The target is a helix-turn-helix domain-containing protein from Streptomyces.

Target sequence: MESQRLTPVEAGKIMGVSPQTLANWRWQGIGPTYVKLTPGRGGRIRYTRASVDAWMREREVDTGVAA

Starting antibody Fv (chains numbered sequentially; H: marks heavy, L: light, and target residues have no prefix): VH: EVQLVQSGAEVKKPGASVKVSCKASGYTFTSHVIHWVRQAPGQGLEWIGGIDILLGEPKYRRKFQGRVTMTADTSTSTVYMELSSLRSEDTAVYYCTRSQLSRGHLSLAYWGQGTLVTVSS VL: DVQVTQSPSSLSASVGDRVTITCRSSQSITSIEIGSSLSWYLHKPGKAPQLLIYGASNRASGVPDRFSGSGSGTDFTLTISSLQPEDFATYYCLQFLDVPYTFGQGTKVEIK

Co-folded model of the target and the binder:
Amino acid sequence: MESQRLTPVEAGKIMGVSPQTLANWRWQGIGPTYVKLTPGRGGRIRYTRASVDAWMREREVDTGVAA
Amino acid sequence: EVQLVQSGAEVKKPGASVKVSCKASGYTFTSHVIHWVRQAPGQGLEWIGGIDILLGEPKYRRKFQGRVTMTADTSTSTVYMELSSLRSEDTAVYYCTRSQLSRGHLSLAYWGQGTLVTVSS
Amino acid sequence: DVQVTQSPSSLSASVGDRVTITCRSSQSITSIEIGSSLSWYLHKPGKAPQLLIYGASNRASGVPDRFSGSGSGTDFTLTISSLQPEDFATYYCLQFLDVPYTFGQGTKVEIK
Repeated sequence: MESQRLTPVEAGKIMGVSPQTLANWRWQGIGPTYVKLTPGRGGRIRYTRASVDAWMREREVDTGVAA
Repeated sequence: EVQLVQSGAEVKKPGASVKVSCKASGYTFTSHVIHWVRQAPGQGLEWIGGIDILLGEPKYRRKFQGRVTMTADTSTSTVYMELSSLRSEDTAVYYCTRSQLSRGHLSLAYWGQGTLVTVSS
Repeated sequence: DVQVTQSPSSLSASVGDRVTITCRSSQSITSIEIGSSLSWYLHKPGKAPQLLIYGASNRASGVPDRFSGSGSGTDFTLTISSLQPEDFATYYCLQFLDVPYTFGQGTKVEIK
């Protein structure tokens, strides 16, 4: 099943962070996995819904009772 | 084992440029950002900038913008920092360092041995 | 830009003393998404800096148990529970939230 491609604005809305935060994370090497649609500086960035969901699952708080 | 090996000490005159190299080994070179940090005599540590090698993107502290250039050569796994229009206050030990991600947190765990750059008339 | 300020600038202590160094950021560097973007380093003359603590409270590999970190938001603390002769050094905090990354001005720890 193909995953929906998301712009940084769209991914940010799902994650509750700004597109600038996502850009900073990309440079730092943290956050969801992404692809560059064109090589080089300034190339357009896309996330997949699957990578955003996976990243968010890793940050879910485990209460230790139900898990 | 992760290693960062820097080029040797330099003595320069005001107005000249210096290019310091940092050869990386022991990891996938393109997977991490290389940063440069300096310490002038009697001063604290100062972040100069870094280069994300995968993205091909450097970022610099504003005070160095226009005087510093950071580049990478993936064929030799080497990062370069060039600082131009040198002044006496640029005399410092320059370190390259690699950021890493541990338990979701960034840190500077691996450091080069340092390169002394002396700027004197 | 995020600034970080250390206190004290220097201190003198005896072997065995408990030493506490604080780092205060100009804005919160703690977020739910990535935790506290603060690390602590030890620096001795002639040597490269050494990572002690990352993520405010995690000891780096090989760092003795006497080093601990705590705090969140804008206020962070490095504690050395029992100072040893090899702990004579200058200590720095670093915020990693946003570029430009900024170090504190340093805390020089001198052994009496």

All structures and binding effects described here are predicted by computation, and none has been measured in the laboratory.

## Mutant 1: H:L54F and L:E33L

In the starting design, H:Leu54 in CDR-H2 has no consistent target contact. L:Glu33 in CDR-L1 lies against Val17 and Trp25 and makes a backbone hydrogen bond to Arg59. With both substitutions, predicted binding is stronger, and this mutant becomes the incumbent, the best design so far.

H:Phe54 reaches Tyr34, while L:Leu33 keeps the backbone bond and nestles among the helical residues Trp25, Trp55, Met56 and Arg59. That largely nonpolar patch probably suits leucine better than a carboxylate, though either substitution could account for the gain.

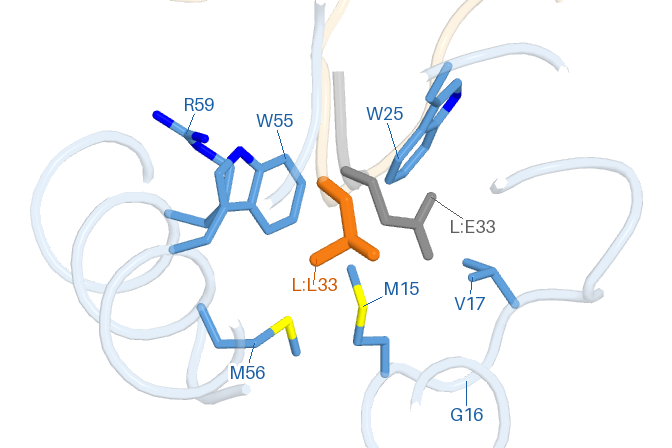
L:E33L is shown with target Val17, Trp25, Trp55, Met56 and Arg59, with the old side chain gray, the new one orange and the target blue. Only one of the repeated predictions is pictured each time, with dashes for its possible hydrogen bonds; the text follows the consensus of the predictions, so the two can differ.

## Mutant 2: L:L33I and L:Y101L

L:Leu33 occupies the Trp25 patch, and L:Tyr101 in CDR-L3 touches Trp27 and Gln28, hydrogen bonding to the latter. Computed binding goes down sharply.

L:Ile33 no longer packs against Met56 or Arg59, and L:Leu101 makes no lasting contact. Leucine lacks tyrosine's reach and hydroxyl, and isoleucine's branch near the backbone may fit the patch less well.

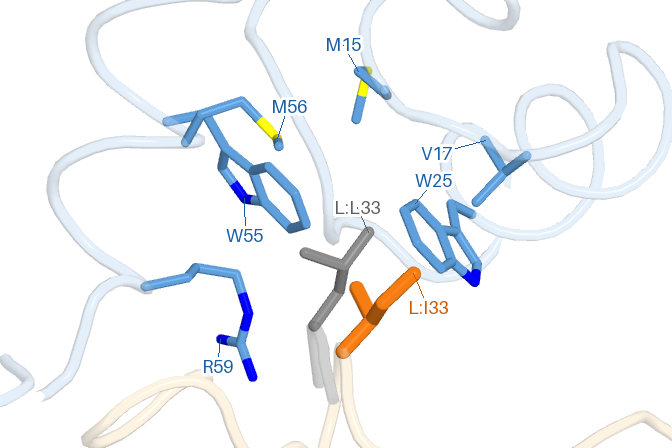
L:L33I is shown beside target Trp25, Trp55, Met56 and Arg59.

## Mutant 3: H:K59E and L:L33R

H:Lys59 in CDR-H2 rests against Trp27, while L:Leu33 contacts Trp25, Trp55, Met56 and Arg59. Predicted binding is much weaker than the incumbent's.

The complex cannot be modelled reliably, so the new contacts are unknown. Arginine would bring positive charge into a nonpolar patch beside Arg59, and glutamate may be a poorer partner than lysine for the Trp27 ring.

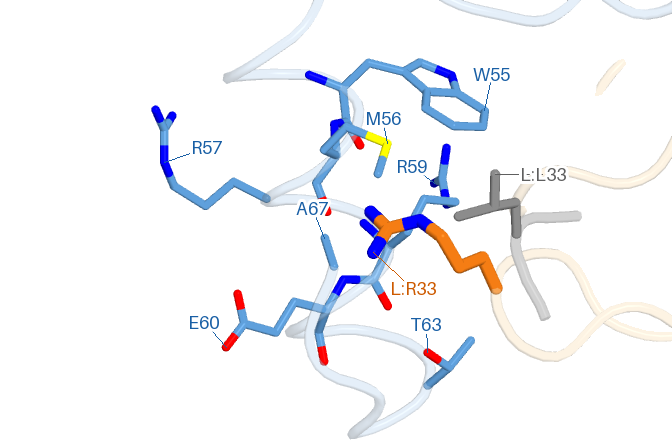
L:L33R is overlaid on the earlier design's pose, near target Trp55, Met56, Arg59 and Glu60.

## Mutant 4: H:G56D and L:F96L

H:Gly56 in CDR-H2 only grazes Arg41, and L:Phe96 in CDR-L3 makes a backbone hydrogen bond to Gln28. The pair is expected to enhance affinity, and both substitutions are carried forward.

H:Asp56 still only grazes Arg41, and the Gln28 bond shifts to L:Leu97. H:Phe54 gains Lys36, while H:Val33 loses Gln28 and L:Tyr101 loses Trp27. These small rearrangements do not clearly explain the improvement.

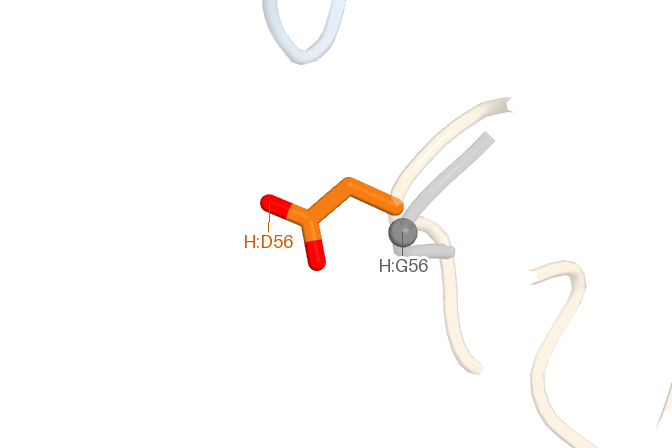
H:G56D is shown with no target residue close enough to draw.

## Mutant 5: H:G50L, L:L33Y and L:Y101W

H:Gly50 in CDR-H2 sits at the edge of contact with Trp27. L:Leu33 lies against Trp25, Trp55 and Met56, and L:Tyr101 hydrogen bonds to Gln28. Predicted binding is greatly reduced.

No dependable binding geometry emerges. All three side chains grow, so crowding is plausible, but it cannot be assigned to one position.

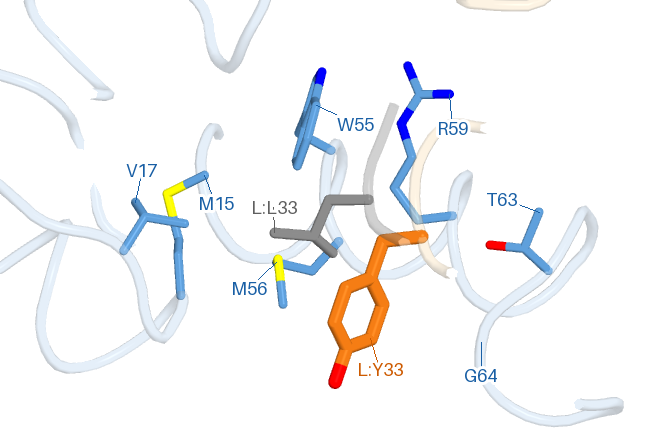
L:L33Y is overlaid on the earlier design's pose, near target Val17, Trp55, Met56 and Arg59.

## Mutant 6: H:K59F and H:L106F

H:Lys59 flanks Trp27, and H:Leu106 in CDR-H3 spans Gln28 and Ile30. With phenylalanine at both positions, computed binding goes down.

H:Phe59 retains Trp27, but H:Phe106 loses Ile30. H:His35 also parts from Trp27, and H:Phe54 from Tyr34 and Lys36. The rigid rings may shift the interface in a way that new CDR-H2 hydrogen bonds to Lys36 and Trp27 do not offset.

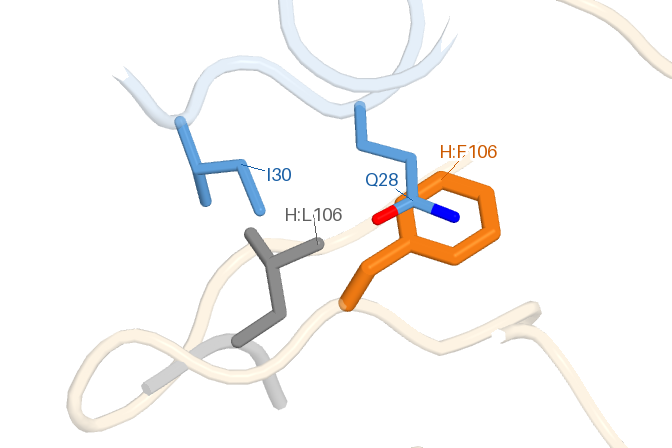
H:L106F is shown with target Gln28 and Ile30.

## Mutant 7: H:D52L and H:F54E

In CDR-H2, H:Asp52 touches Trp27, and H:Phe54 leans on the loop residues Tyr34 and Lys36. This combination is expected to reduce affinity.

H:Leu52 still meets Trp27, but H:Glu54 hardly reaches either loop residue and forms no salt bridge with Lys36. H:Leu55 loses Arg26 as well. Lost aromatic packing is a likely cost, and a branched nonpolar residue at H:52 may add to it.

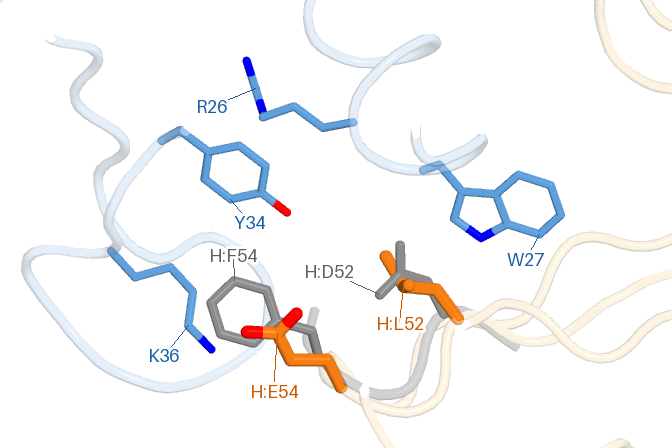
H:F54E and H:D52L are shown with target Arg26, Trp27, Tyr34 and Lys36.

## Mutant 8: H:E57I, L:L33W and L:Y101H

H:Glu57 in CDR-H2 holds Trp27 through packing and a backbone hydrogen bond. L:Leu33 sits in the Trp25 patch, and L:Tyr101 bonds to Gln28. Against the incumbent, predicted binding is weaker.

H:Ile57 and L:Trp33 preserve their predecessors' contacts, and the tryptophan adds a hydrogen bond to the Met15 backbone. The shorter L:His101 loses the Gln28 bond, making it the most visible suspect, although its effect is not isolated.

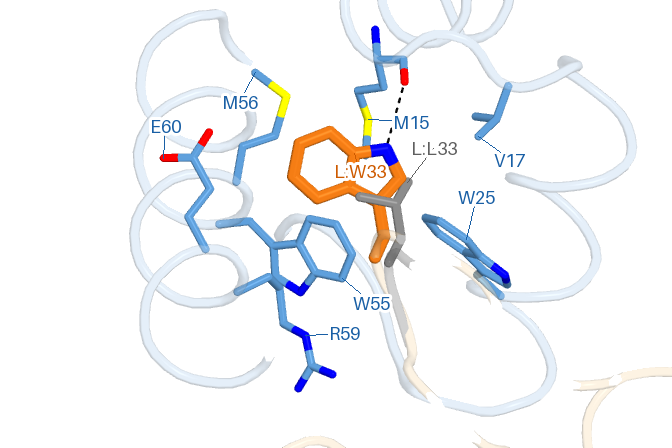
L:L33W is shown among target Met15, Trp25, Trp55, Met56 and Arg59.

## Mutant 9: H:D52S and L:D98G

H:Asp52 borders Trp27, while L:Asp98 in CDR-L3 hydrogen bonds to Asn24. Predicted binding is essentially unchanged, and the incumbent stays.

H:Ser52 keeps the Trp27 contact. The Asn24 bond disappears, and L:Leu96 gains a backbone bond to Gln28. Either the two aspartates matter little or the changes offset each other.

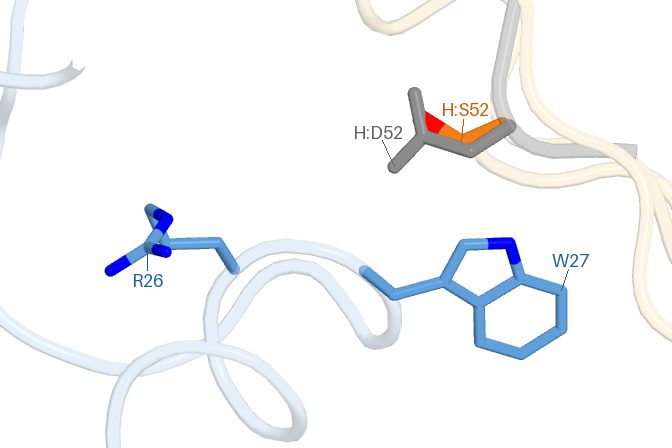
H:D52S is shown beside target Arg26 and Trp27.

## Mutant 10: H:D52S, L:I32P and L:L97Y

H:Asp52 contacts Trp27, L:Ile32 in CDR-L1 brushes Thr63, and L:Leu97 makes a backbone hydrogen bond to Gln28. Computed binding goes up, and all three substitutions enter the incumbent.

H:Ser52 stays on Trp27, L:Pro32 remains peripheral, and the Gln28 bond passes to L:Leu96, leaving L:Tyr97 scarcely in contact. The contacts offer no clear explanation. Proline might stiffen the loop carrying L:Leu33 and L:Ile34, but it is never tested alone.

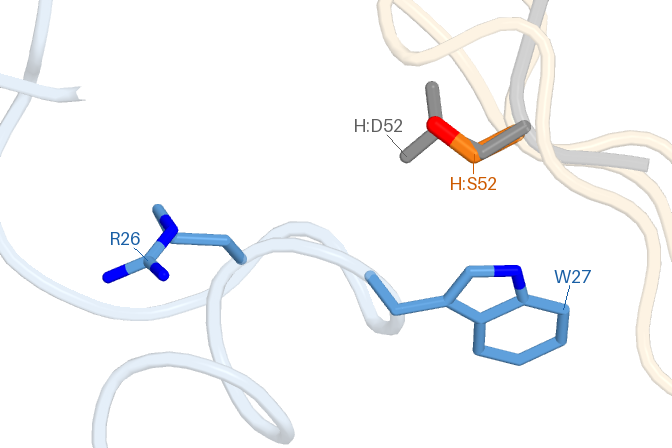
The H:D52S site is shown with target Arg26 and Trp27.

## Mutant 11: H:G104D and L:I34V

H:Gly104 in CDR-H3 lies just within reach of Arg59 and Asp62, and L:Ile34 fits against Trp25, Ile30 and Trp55. Predicted binding is reduced.

H:Asp104 forms a salt bridge with Arg59 but also approaches the negatively charged Asp62. The smaller L:Val34 loses Ile30. Repulsion, lost packing or both probably outweigh the new ion pair.

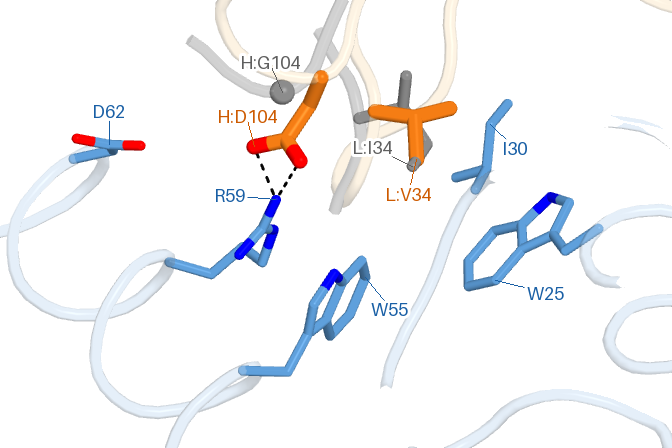
L:I34V and H:G104D are shown with target Trp25, Ile30, Trp55, Arg59 and Asp62.

## Mutant 12: H:F54Q and H:D56E

In the incumbent, H:Phe54 contacts Tyr34 and Lys36, with a backbone hydrogen bond to the lysine. H:Asp56 makes a backbone bond to Arg41. Computed binding stays about level, and neither substitution is kept.

H:Gln54 retains the Tyr34 contact and the backbone bond. H:Glu56 forms a salt bridge with Lys36 and a hydrogen bond to the Gly40 backbone. These polar contacts may compensate for the lost ring and Arg41 bond.

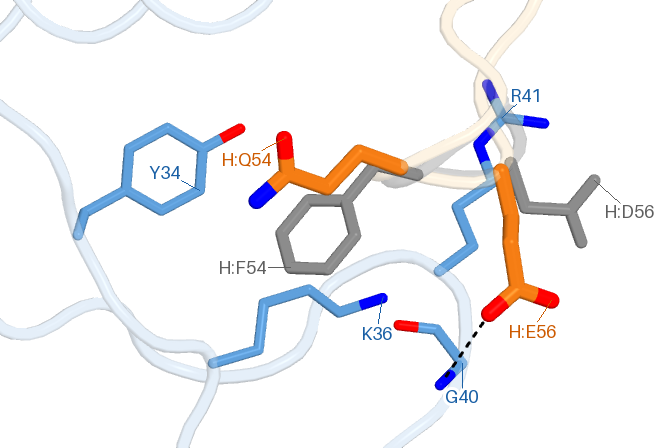
H:F54Q and H:D56E are shown with target Tyr34, Lys36, Gly40 and Arg41.

## Mutant 13: H:S52V and H:E57L

H:Ser52 and H:Glu57 both lie against Trp27. Making them nonpolar is expected to reduce affinity.

Both new residues still touch Trp27, and the backbone bond from H:57 survives. Around them, H:Val33 and H:Leu55 lose Trp27 as H:Trp47 and L:Tyr101 gain it, and H:Leu55 also loses Arg26. The tryptophan may be seated less favorably in this arrangement.

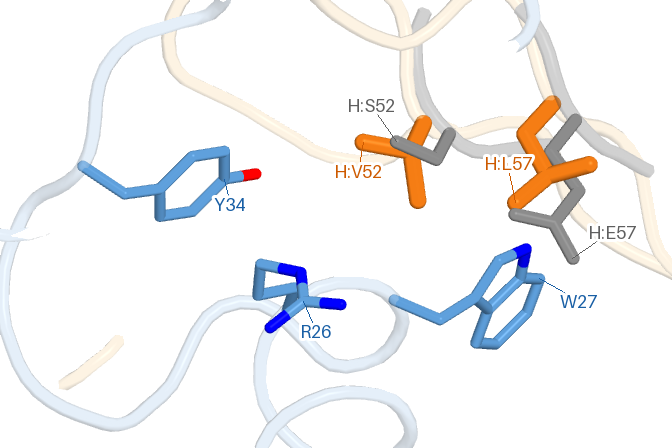
H:E57L and H:S52V are shown with target Arg26, Trp27 and Tyr34.

## Mutant 14: H:G50F and H:R103N

H:Gly50 makes only glancing contact with Trp27, as does H:Arg103 in CDR-H3 with Arg59 and Asp62. Computed binding goes down steeply.

The modelled complex is too uncertain to give contacts. A phenyl ring at H:50 could take space that Trp27 needs, though removing the arginine may also matter.

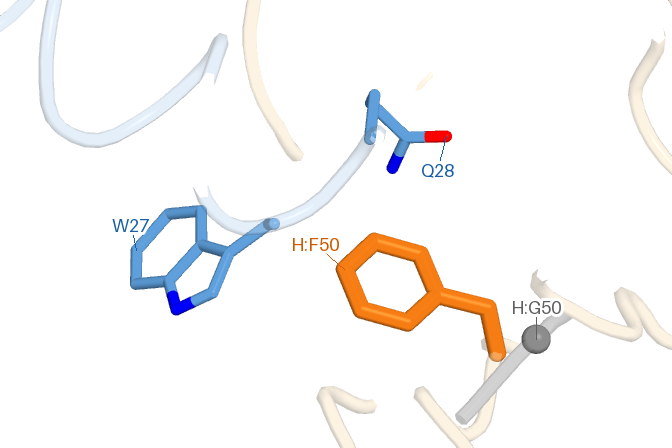
H:G50F is shown beside target Trp27 and Gln28.

## Mutant 15: H:G50V and H:K59E

H:Gly50 skirts Trp27, and H:Lys59 lies directly against it. Predicted binding is far weaker, so the incumbent stands.

Again there is no trustworthy model of the complex. Crowding at H:50 and an unfavorable charge at H:59 both fit the earlier mutants, and this pair cannot separate them.

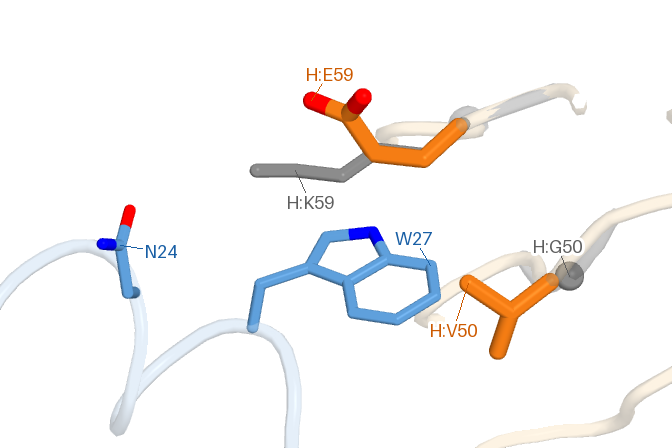
H:K59E and H:G50V are overlaid on the earlier design's pose, near target Asn24 and Trp27.

## The resulting design

The best design overall is mutant 10, whose predicted binding is much stronger than the starting design's and whose interface is modelled with confidence. It carries H:D52S, H:L54F, H:G56D, L:I32P, L:E33L, L:F96L and L:L97Y.

Final sequence: VH: EVQLVQSGAEVKKPGASVKVSCKASGYTFTSHVIHWVRQAPGQGLEWIGGISIFLDEPKYRRKFQGRVTMTADTSTSTVYMELSSLRSEDTAVYYCTRSQLSRGHLSLAYWGQGTLVTVSS VL: DVQVTQSPSSLSASVGDRVTITCRSSQSITSPLIGSSLSWYLHKPGKAPQLLIYGASNRASGVPDRFSGSGSGTDFTLTISSLQPEDFATYYCLQLYDVPYTFGQGTKVEIK

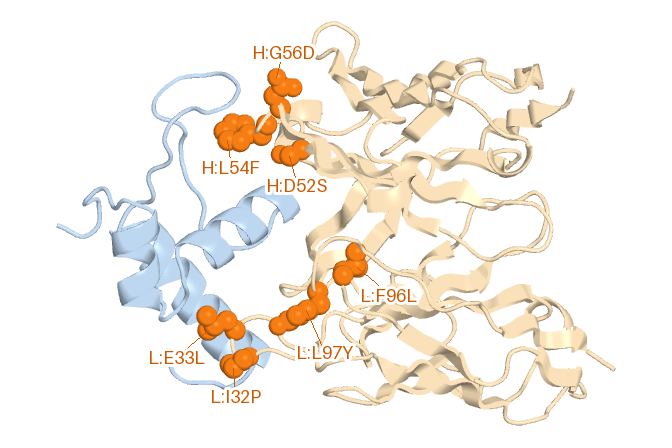
The whole final complex is shown with the target pale blue, the binder pale orange and the side chains that differ from the start as orange spheres.

## What the target wants from a binder

The predictions favor a binder that surrounds Trp27, here with H:Val33, H:His35, H:Ser52, H:Leu55, H:Glu57, H:Lys59 and L:Val99. The better designs keep glycine at H:50, a small polar residue at H:52 and lysine at H:59. Neighboring Gln28 is best served by a hydrogen bond from L:Tyr101, a backbone bond from CDR-L3 and packing from H:Leu106, which also covers Ile30.

On the nonpolar surface of Trp25, Ile30, Trp55 and Met56, the favored residues are leucine at L:33 and isoleucine at L:34. The Tyr34 and Lys36 edge appears more tolerant, accepting phenylalanine with aspartate, or glutamine with glutamate, at H:54 and H:56.

Because every mutant combines substitutions, these preferences are inferences. The predictions argue most strongly against enlarging H:Gly50, placing glutamate at H:59 or replacing L:Tyr101. They also disfavor charge at L:33 and branched nonpolar side chains at H:52.